A nanobody against an Alicyclobacillus LexA DNA binding domain-containing protein

Target sequence: MANTLMYEAVAAKLRELYDTHQRPIGPTEIGLALGFDYQQASSRTSPMLKRLVAEGSAKRTPNGKYVPVQESEVTS

Starting nanobody, numbered sequentially along the chain: QVQLVESGGGLVQAGDSLRLACAASGISGDLHSMGWFRQAPGKEREYIARIITDSGSTYYADSVKGRYTISRDNAKNTAYLQMNSLKPEDTANYYCAAKVITLVGGKFIRSTYWGQGTQVTVSS

The two are predicted to dock like this:
């Protein structure tokens, strides 16, 4: 999977899982939902989650989980 | 209400340096990042640089890498763009941008705010 497609897939799955469970979501949970096995789930998703935080599209909690950040359509 | 005010633009000669400043006020949320974009007449707006408030991490467009440095004053919501070895092709209106994250109705919302711009003109 290309980096752009993986980045977007991780972003979408974080939003989906957050909407479903209403709690912060960990990298392993996201990776399993994307179809990675348990051994790869965190390592495959964590780089994309770090990138999401750097772009302001997710926030990382102190215990290593993530919440999505929604882009506003109305700015000055 | 969030306001961004750019300053430091002007007319300079090729090879000169300029330092732009962007002062942010009225921020009622978490200031995630500040950055700079530029737009020359007849061209699309171009991303230049950004700095992440919490980590201090910086990012640059390839077109300015090695010549521009973005920084932030730790004591205030002010970002700076140091521009060195200026070229005529750097001529543009330079805009500051800030991303602010707020909690609205149980959701984290990222909003982007823009300044009015400061003109940089580099003559050959």
């Amino acid at each position: 999977m290309a980096n752009t497609l993986m980045y977007e897939a991780v972003a979408a799955k974080l939003r989906e899982l957050y909407d479903t469970h209403q709690r912060p979501i960990g990298p392993t949970e996201i990776g399993l939902a994307l179809g990675f096995d348990y051994q790869q789930a965190s390592s495959r998703t964590s780089p994309m989650l770090k990138r999401l935080v750097a772009e302001g599209s997710a926030k990382r909690t102190p215990n290593g989980k993530y919440v999505p950040v929604q882009e506003s359509e109305v700015t000055s | 209400q969030v306001q961004l005010v750019e300053s430091g633009g002007g007319l300079v000669q090729a090879g000169d340096s300029l330092r732009l400043a962007c002062a942010a006020s009225g921020i009622s949320g978490d200031l995630h990042s500040m950055g700079w974009f530029r737009q020359a007449p007849g061209k699309e707006r171009e991303y230049i640089a950004r700095i992440i408030t919490d980590s201090g991490s910086t990012y640059y467009a390839d077109s300015v890498k090695g010549r521009y440095t973005i920084s932030r004053d730790n004591a205030k919501n002010t970002a700076y763009l140091q521009m060195n070895s200026l070229k005529p092709e750097d001529t543009a209106n330079y805009y500051c941008a800030a991303k602010v994250i707020t909690l609205v109705g149980g959701k984290f919302i990222r909003s982007t705010y823009w300044g009015q711009g400061t003109q940089v003109t580099v003559s050959s």

All structures and effects on binding described here were computational predictions, not measurements.

Step 1. His32→Asn + Arg110→Lys. In CDR1, His32 hydrogen-bonded to the target's backbone at Val53, Ala54 and Gly56. In CDR3, Arg110 formed a salt bridge with the target's Glu71 and hydrogen bonds around Gly56. The pair was a predicted loss against the starting design, which remained the running best. No reliable pose emerged. Lysine kept the charge but may have lacked arginine's spread of hydrogen-bond donors.

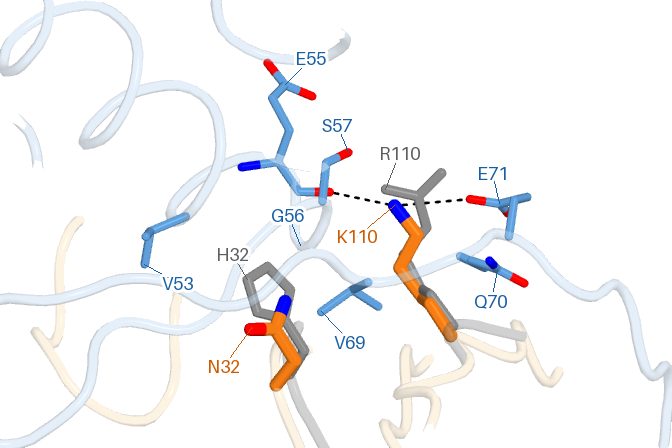
Arg110→Lys + His32→Asn near target Glu55, Gly56 and Glu71, with old side chains gray, new ones orange and target residues blue. Only one of the repeated predictions is pictured each time, with dashes for its possible hydrogen bonds; some don't hold up in repeat predictions, and the text doesn't count them.

Step 2. Ile109→Phe + Thr112→Trp. In CDR3, Ile109 lay against the target's Gln70 and Ser72, while Thr112 grazed its Thr75 and Ser76. The variant came out behind in the prediction. Its placement was uncertain, perhaps because two large rings crowded the target's C-terminal tail.

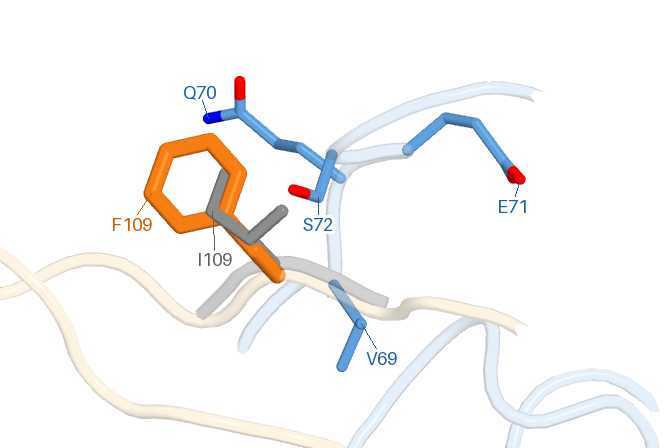
Ile109→Phe beside target Gln70 and Ser72.

Step 3. Ile52→Phe + Ile109→His + Ser111→Tyr. Besides Ile109, these replaced two marginal contacts: CDR2's Ile52 with the target's Ala54, and Ser111 with its Ser72 and Val74. They were predicted to destabilize the complex. No dependable pose was found, and any of the three rings might have fitted poorly.

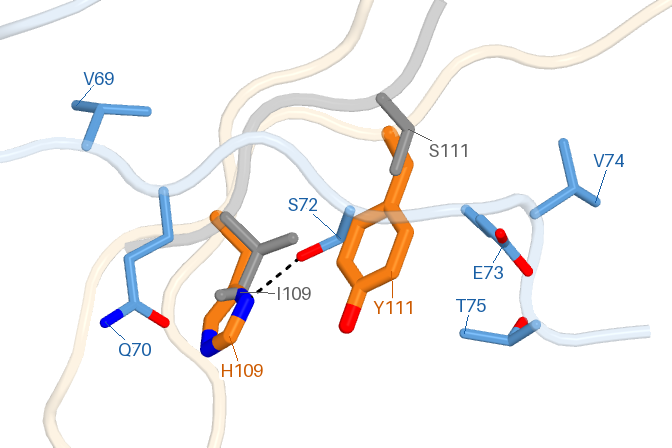
Ile109→His + Ser111→Tyr along target Gln70, Ser72 and Val74.

Step 4. Gly106→Leu + Phe108→Met + Arg110→Tyr. Gly106 skimmed the target's Tyr18, Phe108 covered its Lys59, Val67 and Val69, and Arg110 paired with its Glu71. A predicted loss followed, with the binding geometry unresolved. Giving up a flat ring, a charge and glycine's flexibility together may have unsettled CDR3.

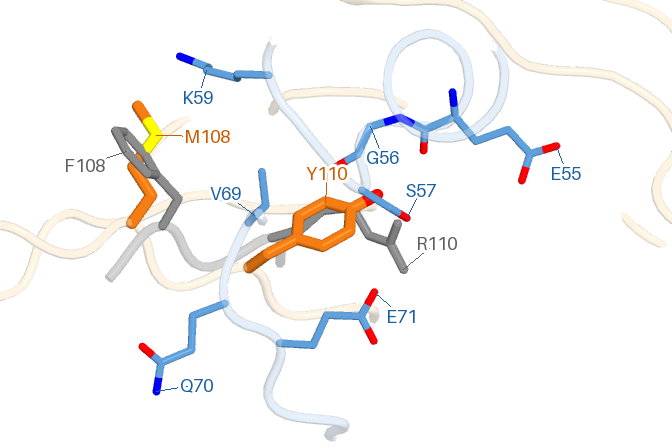
Arg110→Tyr + Phe108→Met near target Lys59, Val69 and Glu71.

Step 5. Asp30→Glu + His32→Ser + Ile101→Glu. Asp30 in CDR1 formed a salt bridge with the target's Lys59, His32 bonded to its helix end, and Ile101 in CDR3 rested on its Lys59 and Val69. This combination fell behind in the prediction and could not be placed reliably. A carboxylate against nonpolar Val69 was one plausible cost.

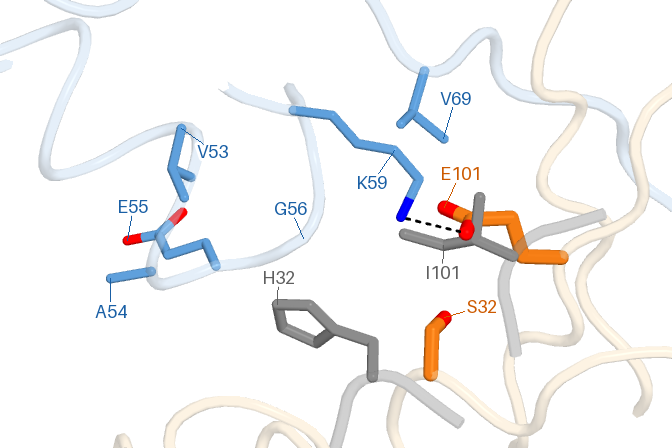
Ile101→Glu + His32→Ser near target Gly56, Lys59 and Val69.

Step 6. Asp30→Gln + Arg50→Asn. Asp30 and CDR2's Arg50 made salt bridges with the target's Lys59 and Glu55, respectively. Neutralizing both was predicted to destabilize the complex. The pose was uncertain, but asparagine was probably too short, as well as uncharged, to stand in for Arg50.

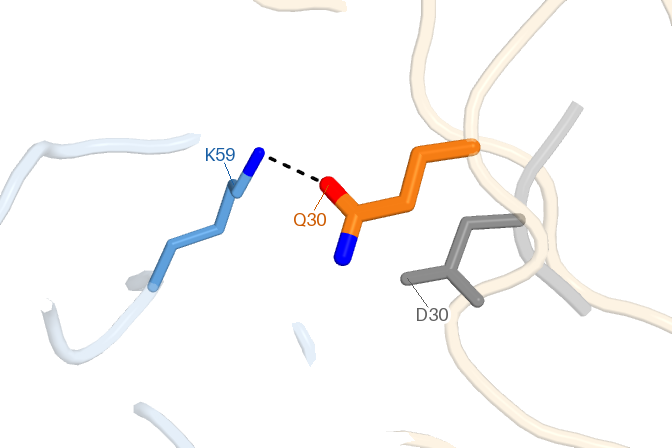
Asp30→Gln beside target Lys59.

Step 7. Tyr59→Ala + Tyr113→Gly. These tyrosines, in CDR2 and CDR3, only brushed the target's Ala54 and Ser76, respectively. The prediction was essentially unchanged, and the starting design stayed. Ala59 made no lasting contact, while Gly113 still grazed Ser76. The binder's Ile52 settled onto the target's Ala54 and Lys99 bonded to its Glu55 backbone, while Arg110 lost its bond to Gly56. Both rings appeared dispensable.

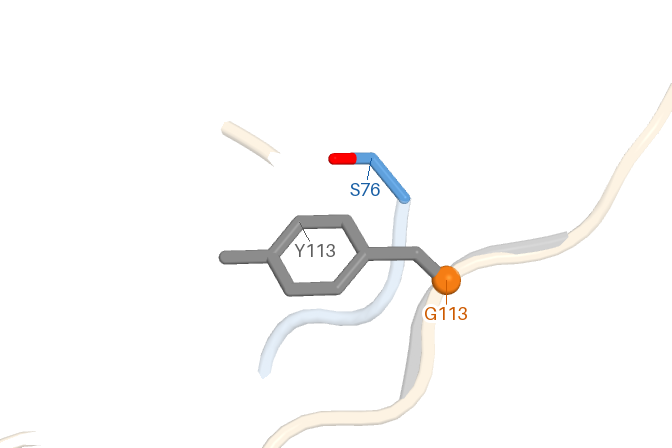
Tyr113→Gly beside target Ser76.

Step 8. His32→Arg + Gly106→Gln. His32 fitted against the target's Glu55 and Gly56, and Gly106 lay at the fringe by its Tyr18. The result was a predicted loss, without a trustworthy pose. Arginine may have been too long for the helix end, or glutamine may have restricted the CDR3 loop.

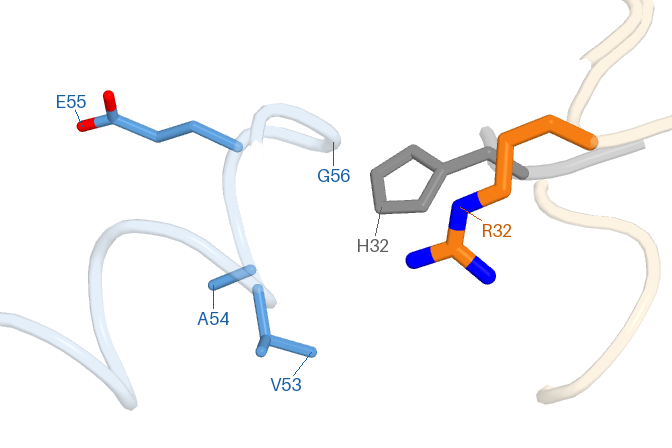
His32→Arg at target Val53, Ala54, Glu55 and Gly56.

Step 9. Lys99→Glu + Ile101→Tyr + Tyr113→Asn. In CDR3, Lys99 and Tyr113 lightly touched the target's Glu55 and Ser76, and Ile101 leaned on its Lys59 and Val69. The trio came out behind in the prediction, its orientation unsettled. Repulsion from Glu55 or crowding at position 101 could have been responsible.

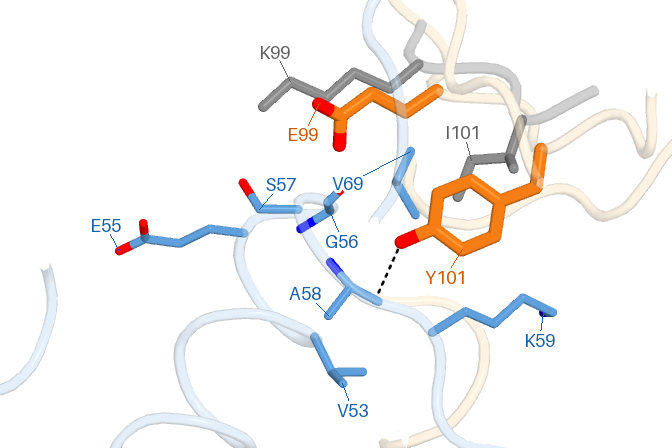
Ile101→Tyr + Lys99→Glu near target Glu55, Lys59 and Val69.

Step 10. Asp30→Asn + Arg110→Ser + Ser111→Arg. Asp30 and Arg110 held salt bridges to the target's Lys59 and Glu71, while Ser111 skirted its tail. The variant came out about level in the prediction and was not kept. Both bridges disappeared, but Ser110 retained the backbone hydrogen bonds to the target's Gln70 and Ser72. Arg111 made only glancing contacts, and the binder's Lys99 bonded to the target's Glu55 backbone. Main-chain pairing therefore seemed more important than either bridge, leaving the earlier losses involving positions 30 and 110 hard to attribute to charge alone.

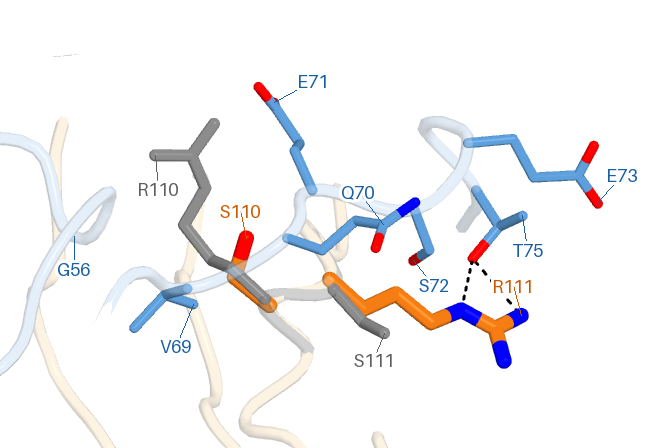
Arg110→Ser + Ser111→Arg along target Gln70, Glu71 and Ser72.

Step 11. Ile109→Asp + Ser111→Tyr. Ile109 lay across the target's Gln70 and Ser72, with Ser111 loosely beside its Ser72 and Val74. These replacements were predicted to destabilize the complex and left no convincing pose. Isoleucine favors an extended backbone, so removing it may have weakened the neighboring main-chain pairing.

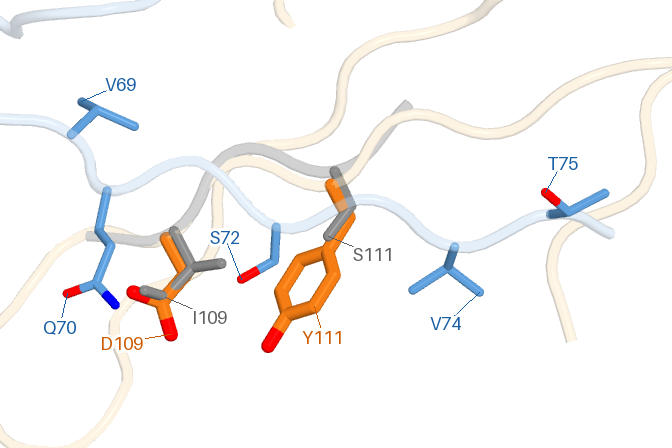
Ile109→Asp + Ser111→Tyr along target Gln70, Ser72 and Val74.

Step 12. His32→Asp + Arg50→Gln + Phe108→Tyr. His32 and Arg50 both engaged the target's helix end at Glu55, while Phe108 covered its Lys59, Val67 and Val69. Together they gave a predicted loss. Although no pose was dependable, adding an acid and removing a positive charge near Glu55 was a possible cause.

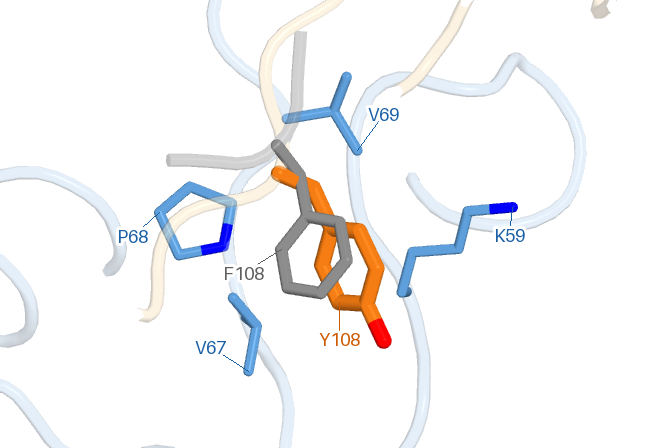
Phe108→Tyr over target Lys59, Val67 and Val69.

Step 13. Ile101→Val + Phe108→Tyr. Both original residues pressed against the target's Lys59 and Val69. Conservative as it was, the pair came out behind in the prediction. The nanobody's position was poorly defined; the shorter valine may have left their shared patch underfilled.

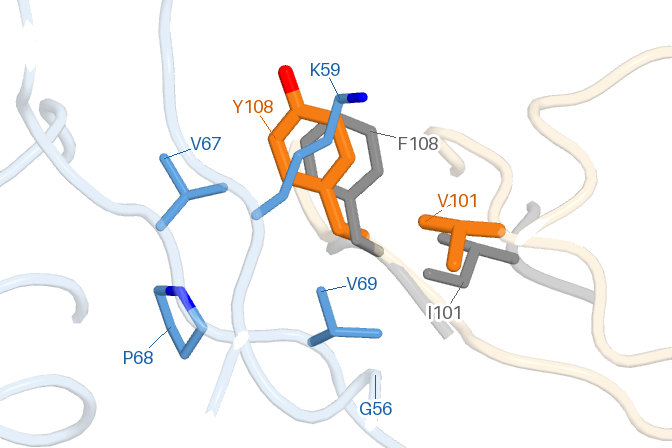
Phe108→Tyr + Ile101→Val near target Lys59, Val67 and Val69.

Step 14. Arg110→Tyr + Thr112→Ser. Arg110 lay between the target's Gly56 and Glu71, while Thr112 hardly reached its tail. A loss was predicted, again without a secure pose. Since serine had been tolerated at 110, a rigid ring's poor fit seemed likelier than the missing charge.

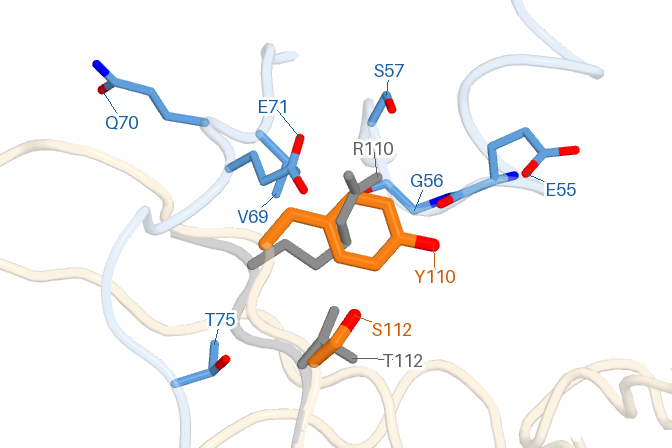
Arg110→Tyr + Thr112→Ser, overlaid on the earlier design's pose, near target Gly56, Glu71 and Thr75.

Step 15. Arg50→His + Tyr113→Lys. Arg50 paired with the target's Glu55, and Tyr113 grazed its Ser76. The replacements were predicted to destabilize the complex, and no clear pose resulted. With Tyr113 apparently dispensable, suspicion fell on histidine, which is shorter than arginine and mostly neutral.

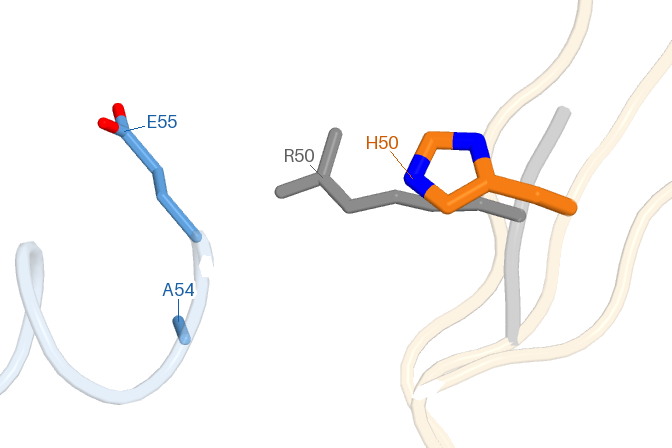
Arg50→His beside target Ala54 and Glu55.

Step 16. Ile52→Leu + Phe108→Tyr. Ile52 scarcely reached the target's Ala54, while Phe108 covered its Lys59, Val67 and Val69 and paired with its Gln70 backbone. This was a predicted gain and became the running best. Leu52 now packed against Ala54, and Tyr108 preserved phenylalanine's contacts, although Ile101 lost the target's Lys59 and Arg110 its bond to Ser57. Leucine's different branching may have suited the helix surface, but neither replacement was tested alone. Tyr108 was evidently tolerable, pointing to its companions in steps 12 and 13.

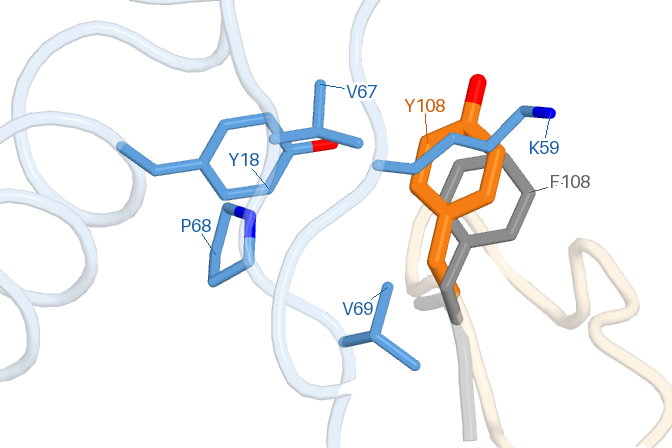
Phe108→Tyr near target Tyr18, Lys59, Val67 and Val69.

Step 17. His32→Asn + Ser33→Glu + Ser55→Asp. In the new running best, His32 bonded to the target's backbone at Val53 and Gly56; neither Ser33 in CDR1 nor Ser55 in CDR2 had a steady contact. The variant came out far ahead in the prediction, and all three replacements were kept. The pose shifted, with Asn32 bonding to the target's Ala54 backbone and Asp55 grazing that residue. The binder's Leu52, Asp54 and Ile101 gained packing against the target's Glu55, Ala54 and Gly56, respectively, while Arg50, Gly106 and Arg110 each lost a hydrogen bond. Closer seating on the helix end may have helped, but the contacts did not explain so large a gain: Glu33 sat near the target's like-charged Glu55. Asn32 had also appeared in step 1's loss, so its effect remained uncertain.

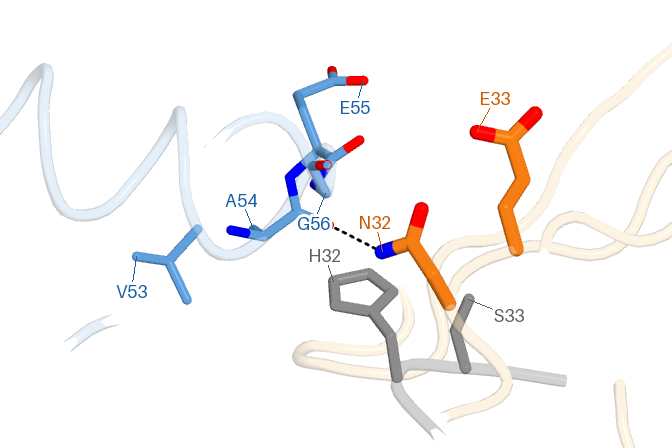
His32→Asn + Ser33→Glu at target Val53, Ala54, Glu55 and Gly56.

The best design overall carried His32→Asn + Ser33→Glu + Ile52→Leu + Ser55→Asp + Phe108→Tyr. It came out far ahead of the start in the prediction, with moderate confidence in its interface.

Final sequence: QVQLVESGGGLVQAGDSLRLACAASGISGDLNEMGWFRQAPGKEREYIARILTDDGSTYYADSVKGRYTISRDNAKNTAYLQMNSLKPEDTANYYCAAKVITLVGGKYIRSTYWGQGTQVTVSS

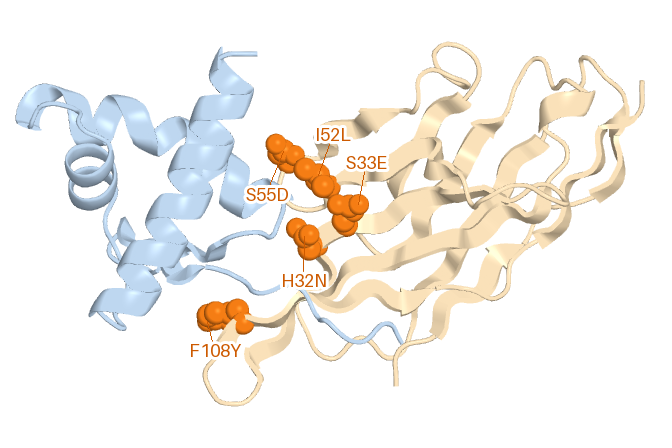
The final complex, with the target pale blue, the binder pale orange and side chains that differ from the start as orange spheres.

The predictions favored a binder that gripped two neighboring parts of this target. Along the target's strand and tail, they favored phenylalanine or tyrosine at binder position 108 over Lys59, Val67 and Val69, isoleucine at 101 and 109, and main-chain hydrogen bonds from 108 and 110 to Gln70 and Ser72. At the target's helix end, they favored Arg50 opposite Glu55, leucine at 52 against Ala54, and a compact hydrogen-bond donor at 32, with Asn32 succeeding alongside Glu33 and Asp55. The salt bridges from Asp30 and Arg110 persisted but appeared replaceable, as did Tyr59 and Tyr113.

The predictions disfavored variants that replaced Arg50, Ile101 or Ile109, enlarged Gly106, or put tyrosine at 110 or 111. Because every replacement came with others, these were inferences from combinations rather than isolated effects.